Researcher: The target is a MarR family protein from Mobiluncus, possibly just one domain of it. The site is mostly helical, with a little strand and loop, and the binder is a 66-residue minibinder.

Target sequence: MSGTSYQNRNHDPDSNAAADFAPSAKTARDTASEAAPDAARHRIVFELHRLIFSSSALINSYTSRLGLHGKDGEAVLLVWQAELEDKPLTPSNLAMSLHITRAAASYQVERLVEQGLLQRHSDPADRRRTLLGLGKNAADVGHYFTTPLSESMGELFAGRRPREVQLFTEMLGELADALQTWHQGGSR

Starting binder: SIPRMLKILYRSYKLSKRFAKGNGVSEESVEKQKQELIEVLKYYAKDEDEDVRKLAKKLLKKTLAS

A model of the two together, with the target as the first chain:
Amino acid sequence: MSGTSYQNRNHDPDSNAAADFAPSAKTARDTASEAAPDAARHRIVFELHRLIFSSSALINSYTSRLGLHGKDGEAVLLVWQAELEDKPLTPSNLAMSLHITRAAASYQVERLVEQGLLQRHSDPADRRRTLLGLGKNAADVGHYFTTPLSESMGELFAGRRPREVQLFTEMLGELADALQTWHQGGSR
Amino acid sequence: SIPRMLKILYRSYKLSKRFAKGNGVSEESVEKQKQELIEVLKYYAKDEDEDVRKLAKKLLKKTLAS
Repeated sequence: MSGTSYQNRNHDPDSNAAADFAPSAKTARDTASEAAPDAARHRIVFELHRLIFSSSALINSYTSRLGLHGKDGEAVLLVWQAELEDKPLTPSNLAMSLHITRAAASYQVERLVEQGLLQRHSDPADRRRTLLGLGKNAADVGHYFTTPLSESMGELFAGRRPREVQLFTEMLGELADALQTWHQGGSR
Repeated sequence: SIPRMLKILYRSYKLSKRFAKGNGVSEESVEKQKQELIEVLKYYAKDEDEDVRKLAKKLLKKTLAS
């Protein structure tokens, strides 16, 4: 049960923690801090950095395993995640997420489709739109990115009730959405 | 949100099951994922939020039928 952390983290430093910091016992310490306690904020940032580094290494390993280059592994991962969200991506969406030109994304998609890693299909609501899905040769992407966690899933969440795991997952998703908004907006 | 989470978990299971028939994902792994999903859905089928309960019961029925 002694994983990298005890899974009791507060990932929302911008929340309305004013209620949590009522002026009773914490007034002096709270004058210099935001909504989350300083120790928790520092620890959350540290753990987030570790997750980002580990995720990058995993993506790079997947890309190399398939004999691919550049951002190809990221593209496959993004299309996989979009399929889980039931919000399939267009090539324009992919270009934006990868910070590449639309022309570069179109070329990338063409190569990945030819390799069976992605597939194209028409949007039923607008036949002129191209939507991206996983191809047969990327069938193992979910397993590849979940195997380190799935074999440890029992240990990672041992002793946790499903609602505790749900709350952790919600907060993790809220953080991921916040980070995505920062980069998509470009102004903040 | 809880409804978004439940849908993602269900779709992850469906994707794993689809690929187990042809490529790279073991049937044992999919069965374990199915049982874990069932446990989560049973928990939320008793949630105090009506929308969560309805969705969890719907997905549970679909999961058990698959």

Modeller: Every structure and binding effect here is computed, so each is a plausible guess rather than a measurement. Each mutant is compared with the parent sequence, meaning the best design so far. Residues we name from 80 upward are the target's, and lower numbers are the binder's.

Researcher: S12, in the binder's first helix, grazes target L84. Does S12A reduce the predicted affinity?

Modeller: No, predicted affinity seems steady, and the parent sequence stays. Alanine rests against L84, but probably buries too little surface to matter.

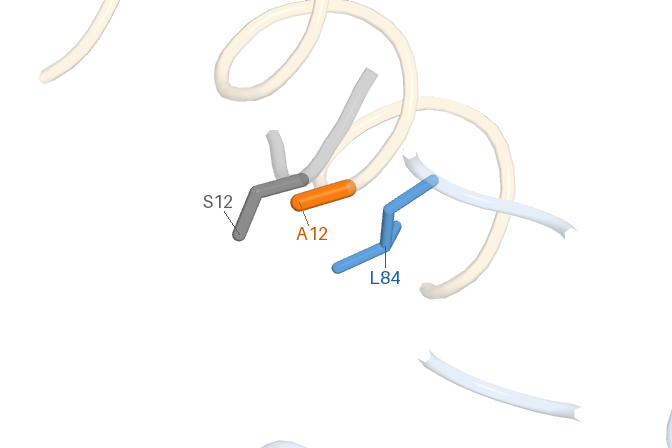
S12A beside target L84, with the old side chain gray, the new one orange and target residues blue. These views use one predicted model apiece and draw its polar contacts as dashes; the text counts only contacts that most of the models share.

Researcher: R4, early in that helix, forms a salt bridge with target E85. True or false: R4K would boost the modelled affinity.

Modeller: False; modelled affinity stays level, and R4 remains. Lysine keeps the positive charge but hardly reaches E85, suggesting that a close salt bridge here is dispensable.

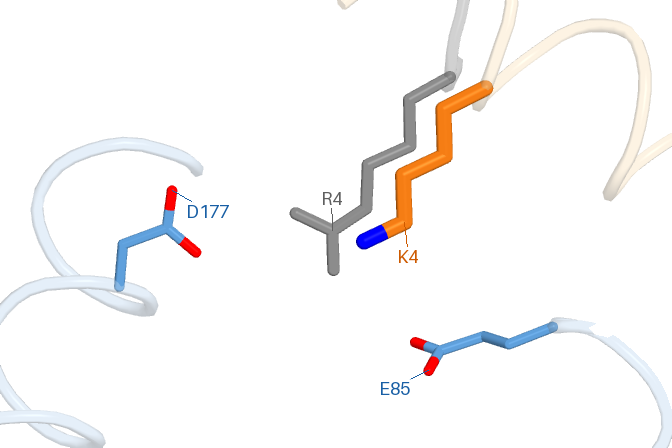
R4K with target E85 and D177.

Researcher: L9, in the first helix, has no stable target contact, and loop residue N23 brushes K136. Is L9E with N23G a gain, a loss or neutral?

Modeller: A predicted gain, and this becomes the parent sequence. Neither new residue holds onto the target, so contacts don't explain it. Glycine might ease the turn between helices, but the two mutations' effects cannot be separated.

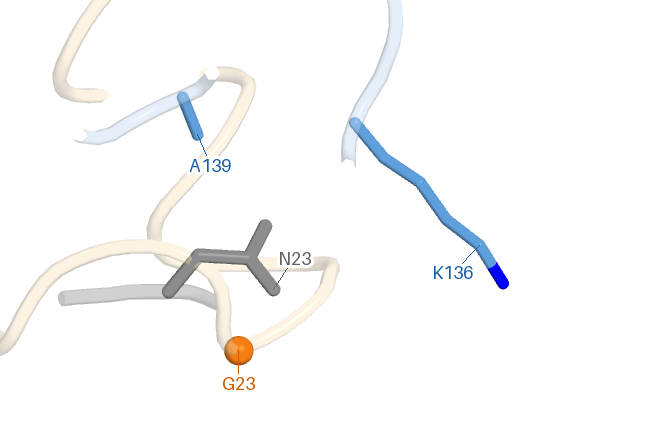
N23G with target K136 and A139.

Researcher: S29, in the second helix, lightly touches target H143. Is S29E a gain-of-affinity substitution?

Modeller: No, computed affinity is unchanged, so the parent sequence stands. Glutamate also only skims H143, apparently adding little.

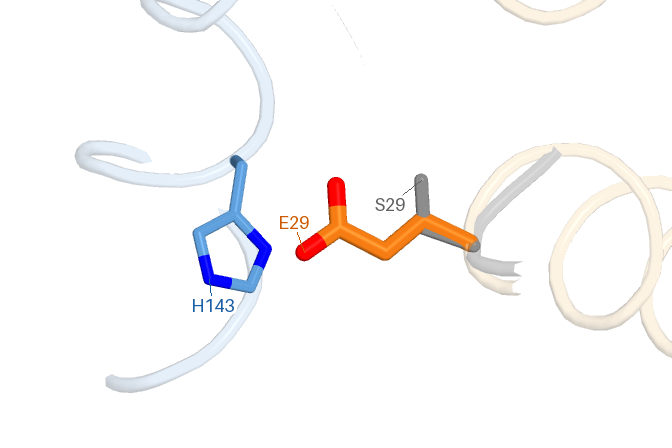
S29E near target H143.

Researcher: R11, in the first helix, hydrogen-bonds to the backbone of target L84 and lies against L84 and D86. Does R11N reduce the expected affinity?

Modeller: No, expected affinity seems steady, and we keep R11. Asparagine gives up D86 but retains both interactions with L84, which may be the useful part.

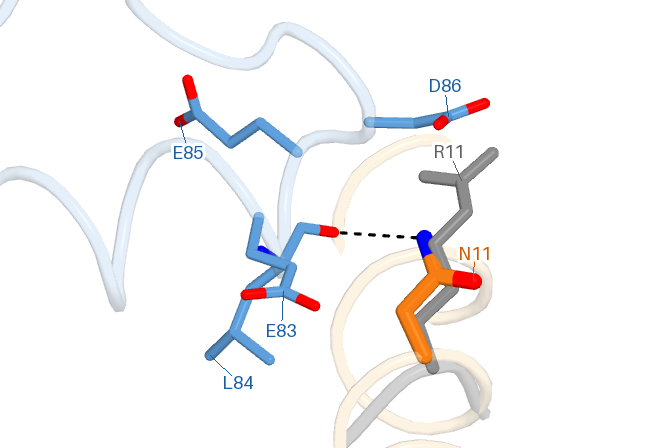
R11N with target E83, L84, E85 and D86.

Researcher: In the parent sequence, S12 rests on L84 and S29 grazes H143. True or false: S12Y with S29E would boost predicted affinity.

Modeller: True, predicted affinity goes up, and both mutations carry forward. Y12 fits against W80, L84, G142 and T146 and hydrogen-bonds to the G142 backbone, while E29 has no lasting contact. Binder R18 gains a hydrogen bond to the L134 backbone, and F19 leaves G135. Since S29E alone is neutral, tyrosine probably drives the gain, its ring spanning a surface that serine and alanine cannot reach.

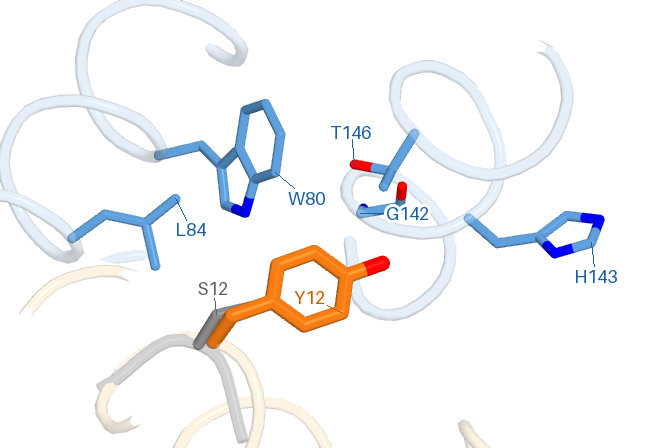
S12Y among target W80, L84, G142, H143 and T146.

Researcher: F19, in the first helix, lies against L134, K136, A138 and A139. Y44, in the second, has no steady partner. How would you label F19Q with Y44W: gain, loss or neutral?

Modeller: A large predicted loss, so neither is kept. The binder shifts, with Q19 touching only A139 and hydrogen-bonding to its backbone, and R18 losing its bond to L134. W44 meets R163 and Q166, V25 and E29 reach H143, and D47 forms a salt bridge with R163. These additions may fail to replace the phenyl ring's nonpolar packing, though W44 could also be responsible.

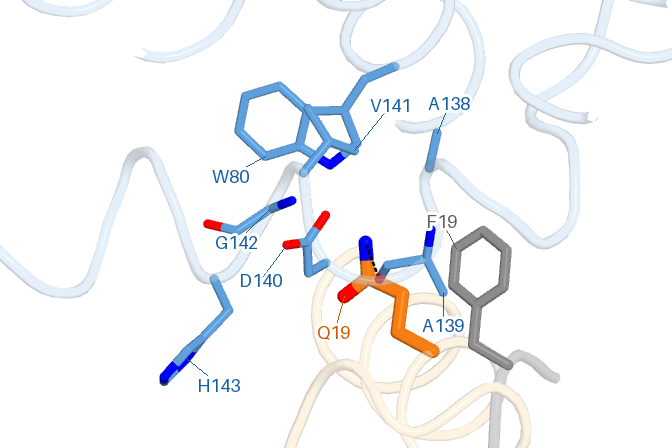
F19Q with target W80, A138, A139 and H143.

Researcher: Next to F19 and its patch, R18 makes a salt bridge with E83 and that backbone bond to L134. Is R18K with F19Y a gain-of-affinity pair?

Modeller: No, it sharply reduces modelled affinity and is dropped. In a shifted pose, K18 has no stable contact, while Y19 touches A139 and hydrogen-bonds to Q119 and the L134 backbone. Lysine may lack arginine's reach, or the added hydroxyl may displace the ring.

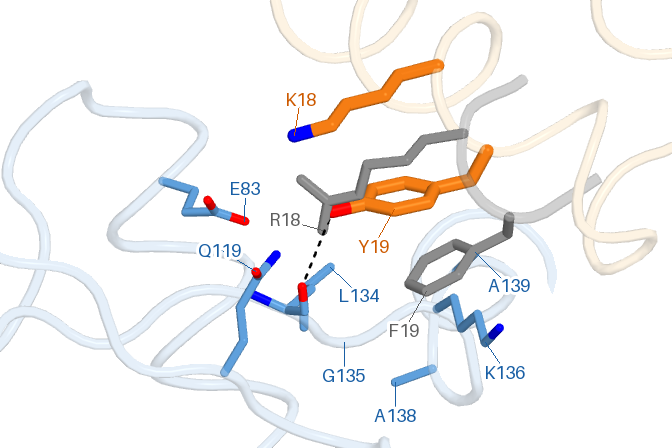
R18K and F19Y with target E83, Q119, L134 and A139.

Researcher: S1, at the binder's tip, brushes E170, and Y43, in the second helix, has no steady contact. Does S1D with Y43H reduce predicted affinity?

Modeller: Yes, predicted affinity seems to fall steeply, and the parent sequence stays. The mutant cannot be placed reliably on the target, and the sparse original contacts don't explain why.

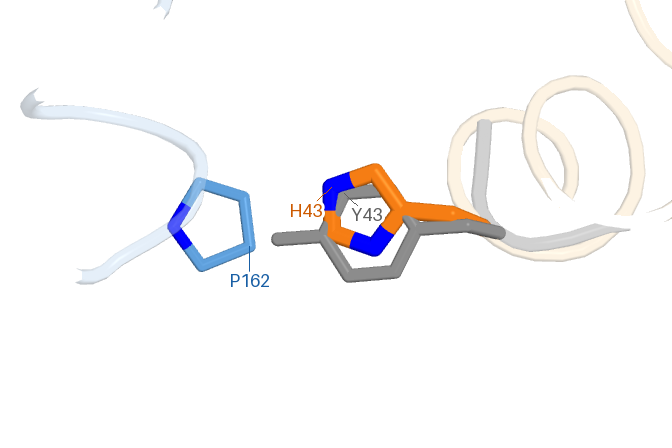
Y43H with target P162.

Researcher: R11 now has a salt bridge to D86 alongside its earlier contacts, while loop residue D47 has no stable partner. True or false: R11Q with D47E would boost computed affinity.

Modeller: False; computed affinity goes far down, and both are discarded. No dependable binding arrangement emerges. Losing a positive charge near the target's acidic residues might hurt, but R11N is tolerated in an earlier parent sequence, so D47E may matter instead.

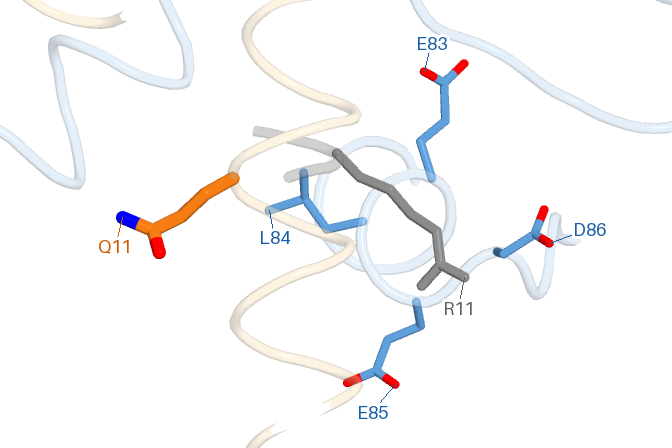
R11Q with target E83, L84, E85 and D86.

Researcher: I2, starting the first helix, rests on Q166, and Y12 spans W80, L84, G142 and T146. Label I2L with Y12A as gain, loss or neutral.

Modeller: A predicted loss, so it is set aside. The binder moves, and A12 reaches only L84. L2 keeps Q166 and hydrogen-bonds through its backbone to E170, I8 gains E85 and F19 gains G135, but R18 loses its L134 bond. Removing the tyrosine ring is the likelier cause, although the pair doesn't isolate it.

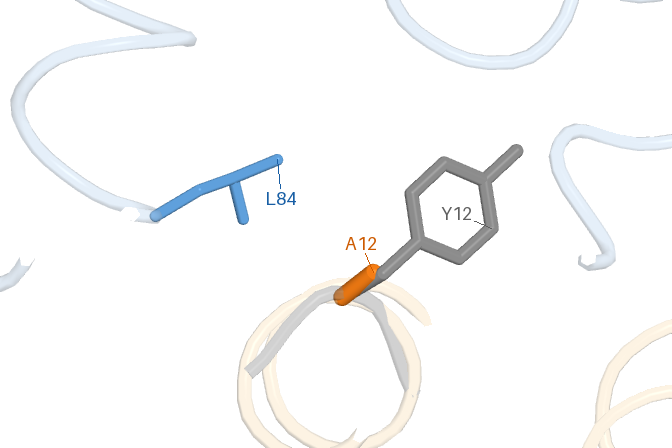
Y12A beside target L84.

Researcher: D47 pairs with target R163 in the starting design but has no steady contact in the parent sequence. Is D47P a gain-of-affinity substitution?

Modeller: No, it greatly reduces expected affinity, and D47 stays. The binder's position becomes uncertain. No lost contact accounts for that, but proline restricts the backbone and removes an amide hydrogen, which could distort the loop.

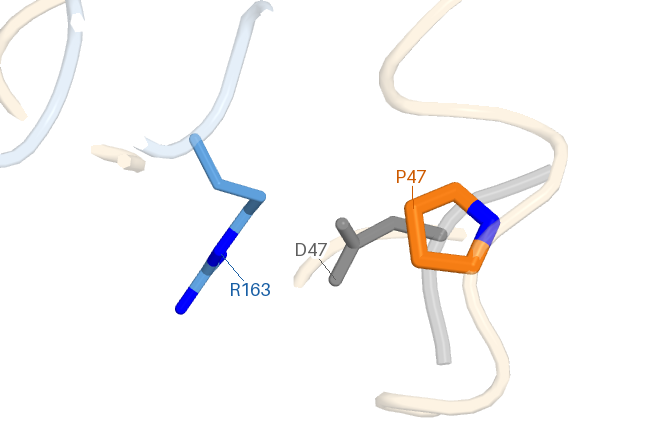
D47P with target R163.

Researcher: S16, one helical turn beyond Y12, makes no stable target contact. Does S16F reduce modelled affinity?

Modeller: No, modelled affinity seems to increase, giving a new parent sequence. F16 settles against W80, as do binder L15 and F19, and L15 also meets L134. Y12 lets go of W80 and G142, hydrogen bond included. A broader hydrophobic cluster around the target's tryptophan plausibly outweighs that cost.

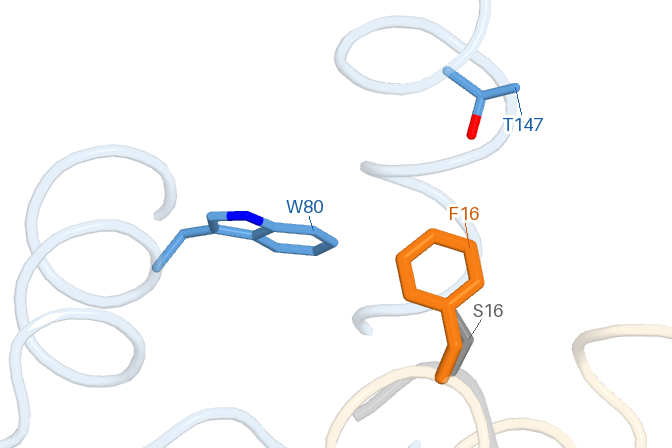
S16F with target W80 and T147.

Researcher: R4 pairs with E85, while R18 pairs with E83 and bonds to the L134 backbone. True or false: R4M with R18F would boost predicted affinity.

Modeller: False; predicted affinity drops a long way, and both arginines stay. The mutant finds no trustworthy placement. Neither replacement can form a salt bridge, which probably leaves the target's glutamates without partners, though each mutation's share is unknown.

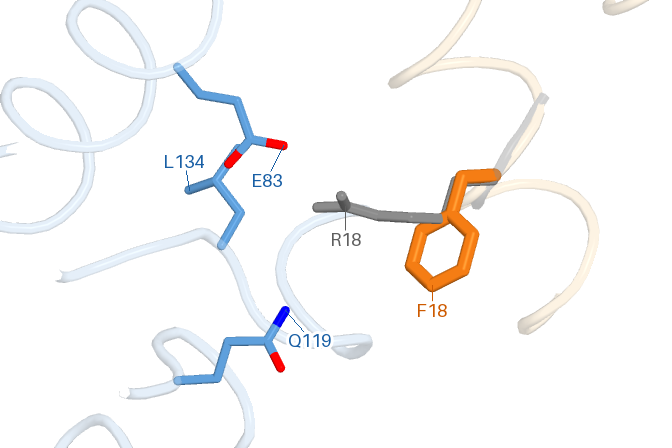
R18F with target E83, Q119 and L134.

Researcher: V25, in the loop after the first helix, just reaches A139. Is V25M a gain, a loss or neutral?

Modeller: A computed gain, and it joins the parent sequence. M25 lies across A139 and H143, presumably because its longer, flexible side chain covers surface that valine cannot. Elsewhere, M5 meets T169, and Y12 regains W80 and hydrogen-bonds to T146, while F16 comes off W80.

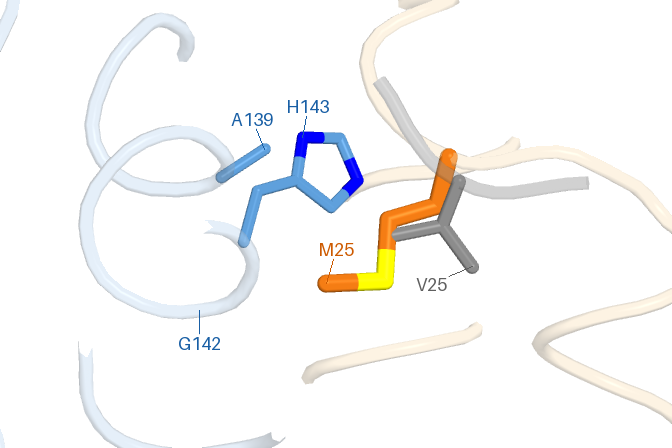
V25M with target A139, G142 and H143.

Researcher: R18 still pairs with E83, and Y44 now rests on Q166 and hydrogen-bonds to it. Is R18N with Y44R a gain-of-affinity pair?

Modeller: No, it severely reduces predicted affinity and is not adopted. How this mutant would sit is unclear. Asparagine cannot supply the salt bridge, and arginine may fit Q166 less well than a ring does; either could contribute.

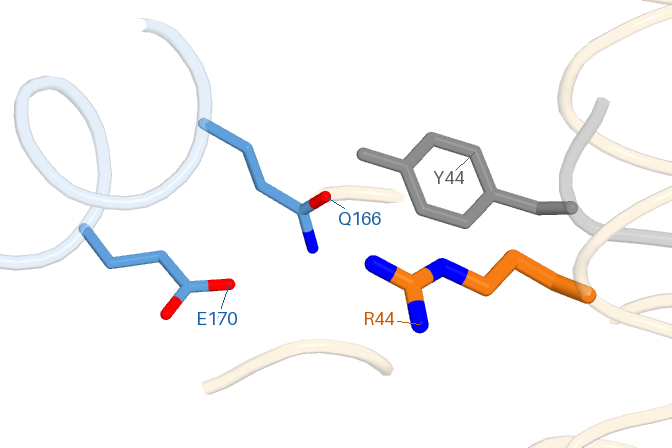
Y44R with target Q166 and E170.

Researcher: Beside the bridge from R18 to E83, F19 now contacts W80, A138 and A139. Does R18E with F19T reduce expected affinity?

Modeller: Yes, expected affinity seems to decrease greatly, so the parent sequence holds. There is no reliable pose to inspect, but glutamate would probably repel E83, and threonine is likely too small to replace the ring.

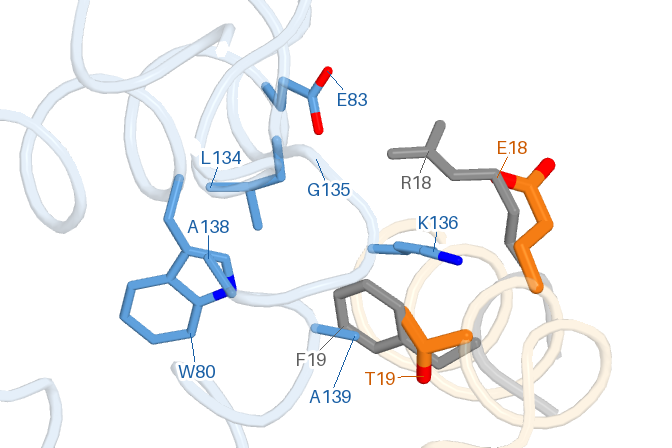
R18E and F19T with target W80, E83, A138 and A139.

Researcher: Y12 touches W80 and L84 and bonds to T146, while F16 only grazes T147. True or false: Y12S with F16A would boost modelled affinity.

Modeller: False; modelled affinity goes down sharply, and both rings are retained. S12 keeps only L84, and A16 has no steady contact. L15 also loses W80 and L134, and F19 loses W80, suggesting that one or both rings help position their neighbours.

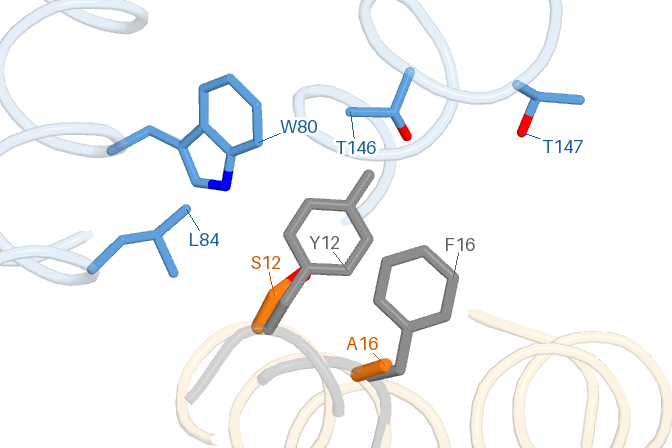
Y12S and F16A with target W80, L84, T146 and T147.

Researcher: Which design is best overall?

Modeller: The one carrying L9E, S12Y, S16F, N23G, V25M and S29E. It is predicted to be far better than the start, with a confidently modelled interface.

Final binder: SIPRMLKIEYRYYKLFKRFAKGGGMSEEEVEKQKQELIEVLKYYAKDEDEDVRKLAKKLLKKTLAS

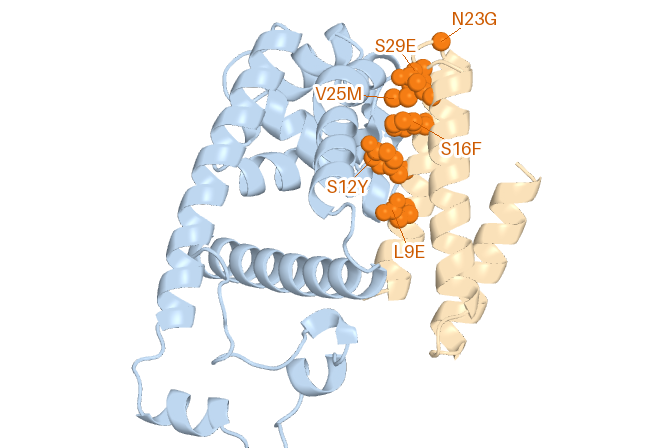
The final complex, with the target pale blue, the binder pale orange and side chains that differ from the start as orange spheres.

Researcher: What does this target want from a binder?

Modeller: The predictions favor a helix presenting large hydrophobic side chains to target W80, L84, L134, A138 and A139. That means tyrosine at binder position 12, leucine at 15 and phenylalanine at 19, with another phenylalanine at 16 perhaps supporting them. A long nonpolar side chain at 25 extends the patch to H143.

Around it, they favor keeping arginine at 18 opposite E83. Every mutant replacing it fares far worse, though each carries a second mutation. Position 4 tolerates lysine and position 11 asparagine, at least in early parent sequences. The final second helix adds hydrogen bonds from E29 to H143 and Y44 to Q166, a salt bridge from K32 to E151, and Y43 against P162, none shown to help on its own.

The predictions argue against shrinking the rings at 12 and 16 together, putting proline at 47, and probably making 19 polar. They also counsel care with residues that scarcely touch the target, since changing those can still unsettle the whole modelled complex.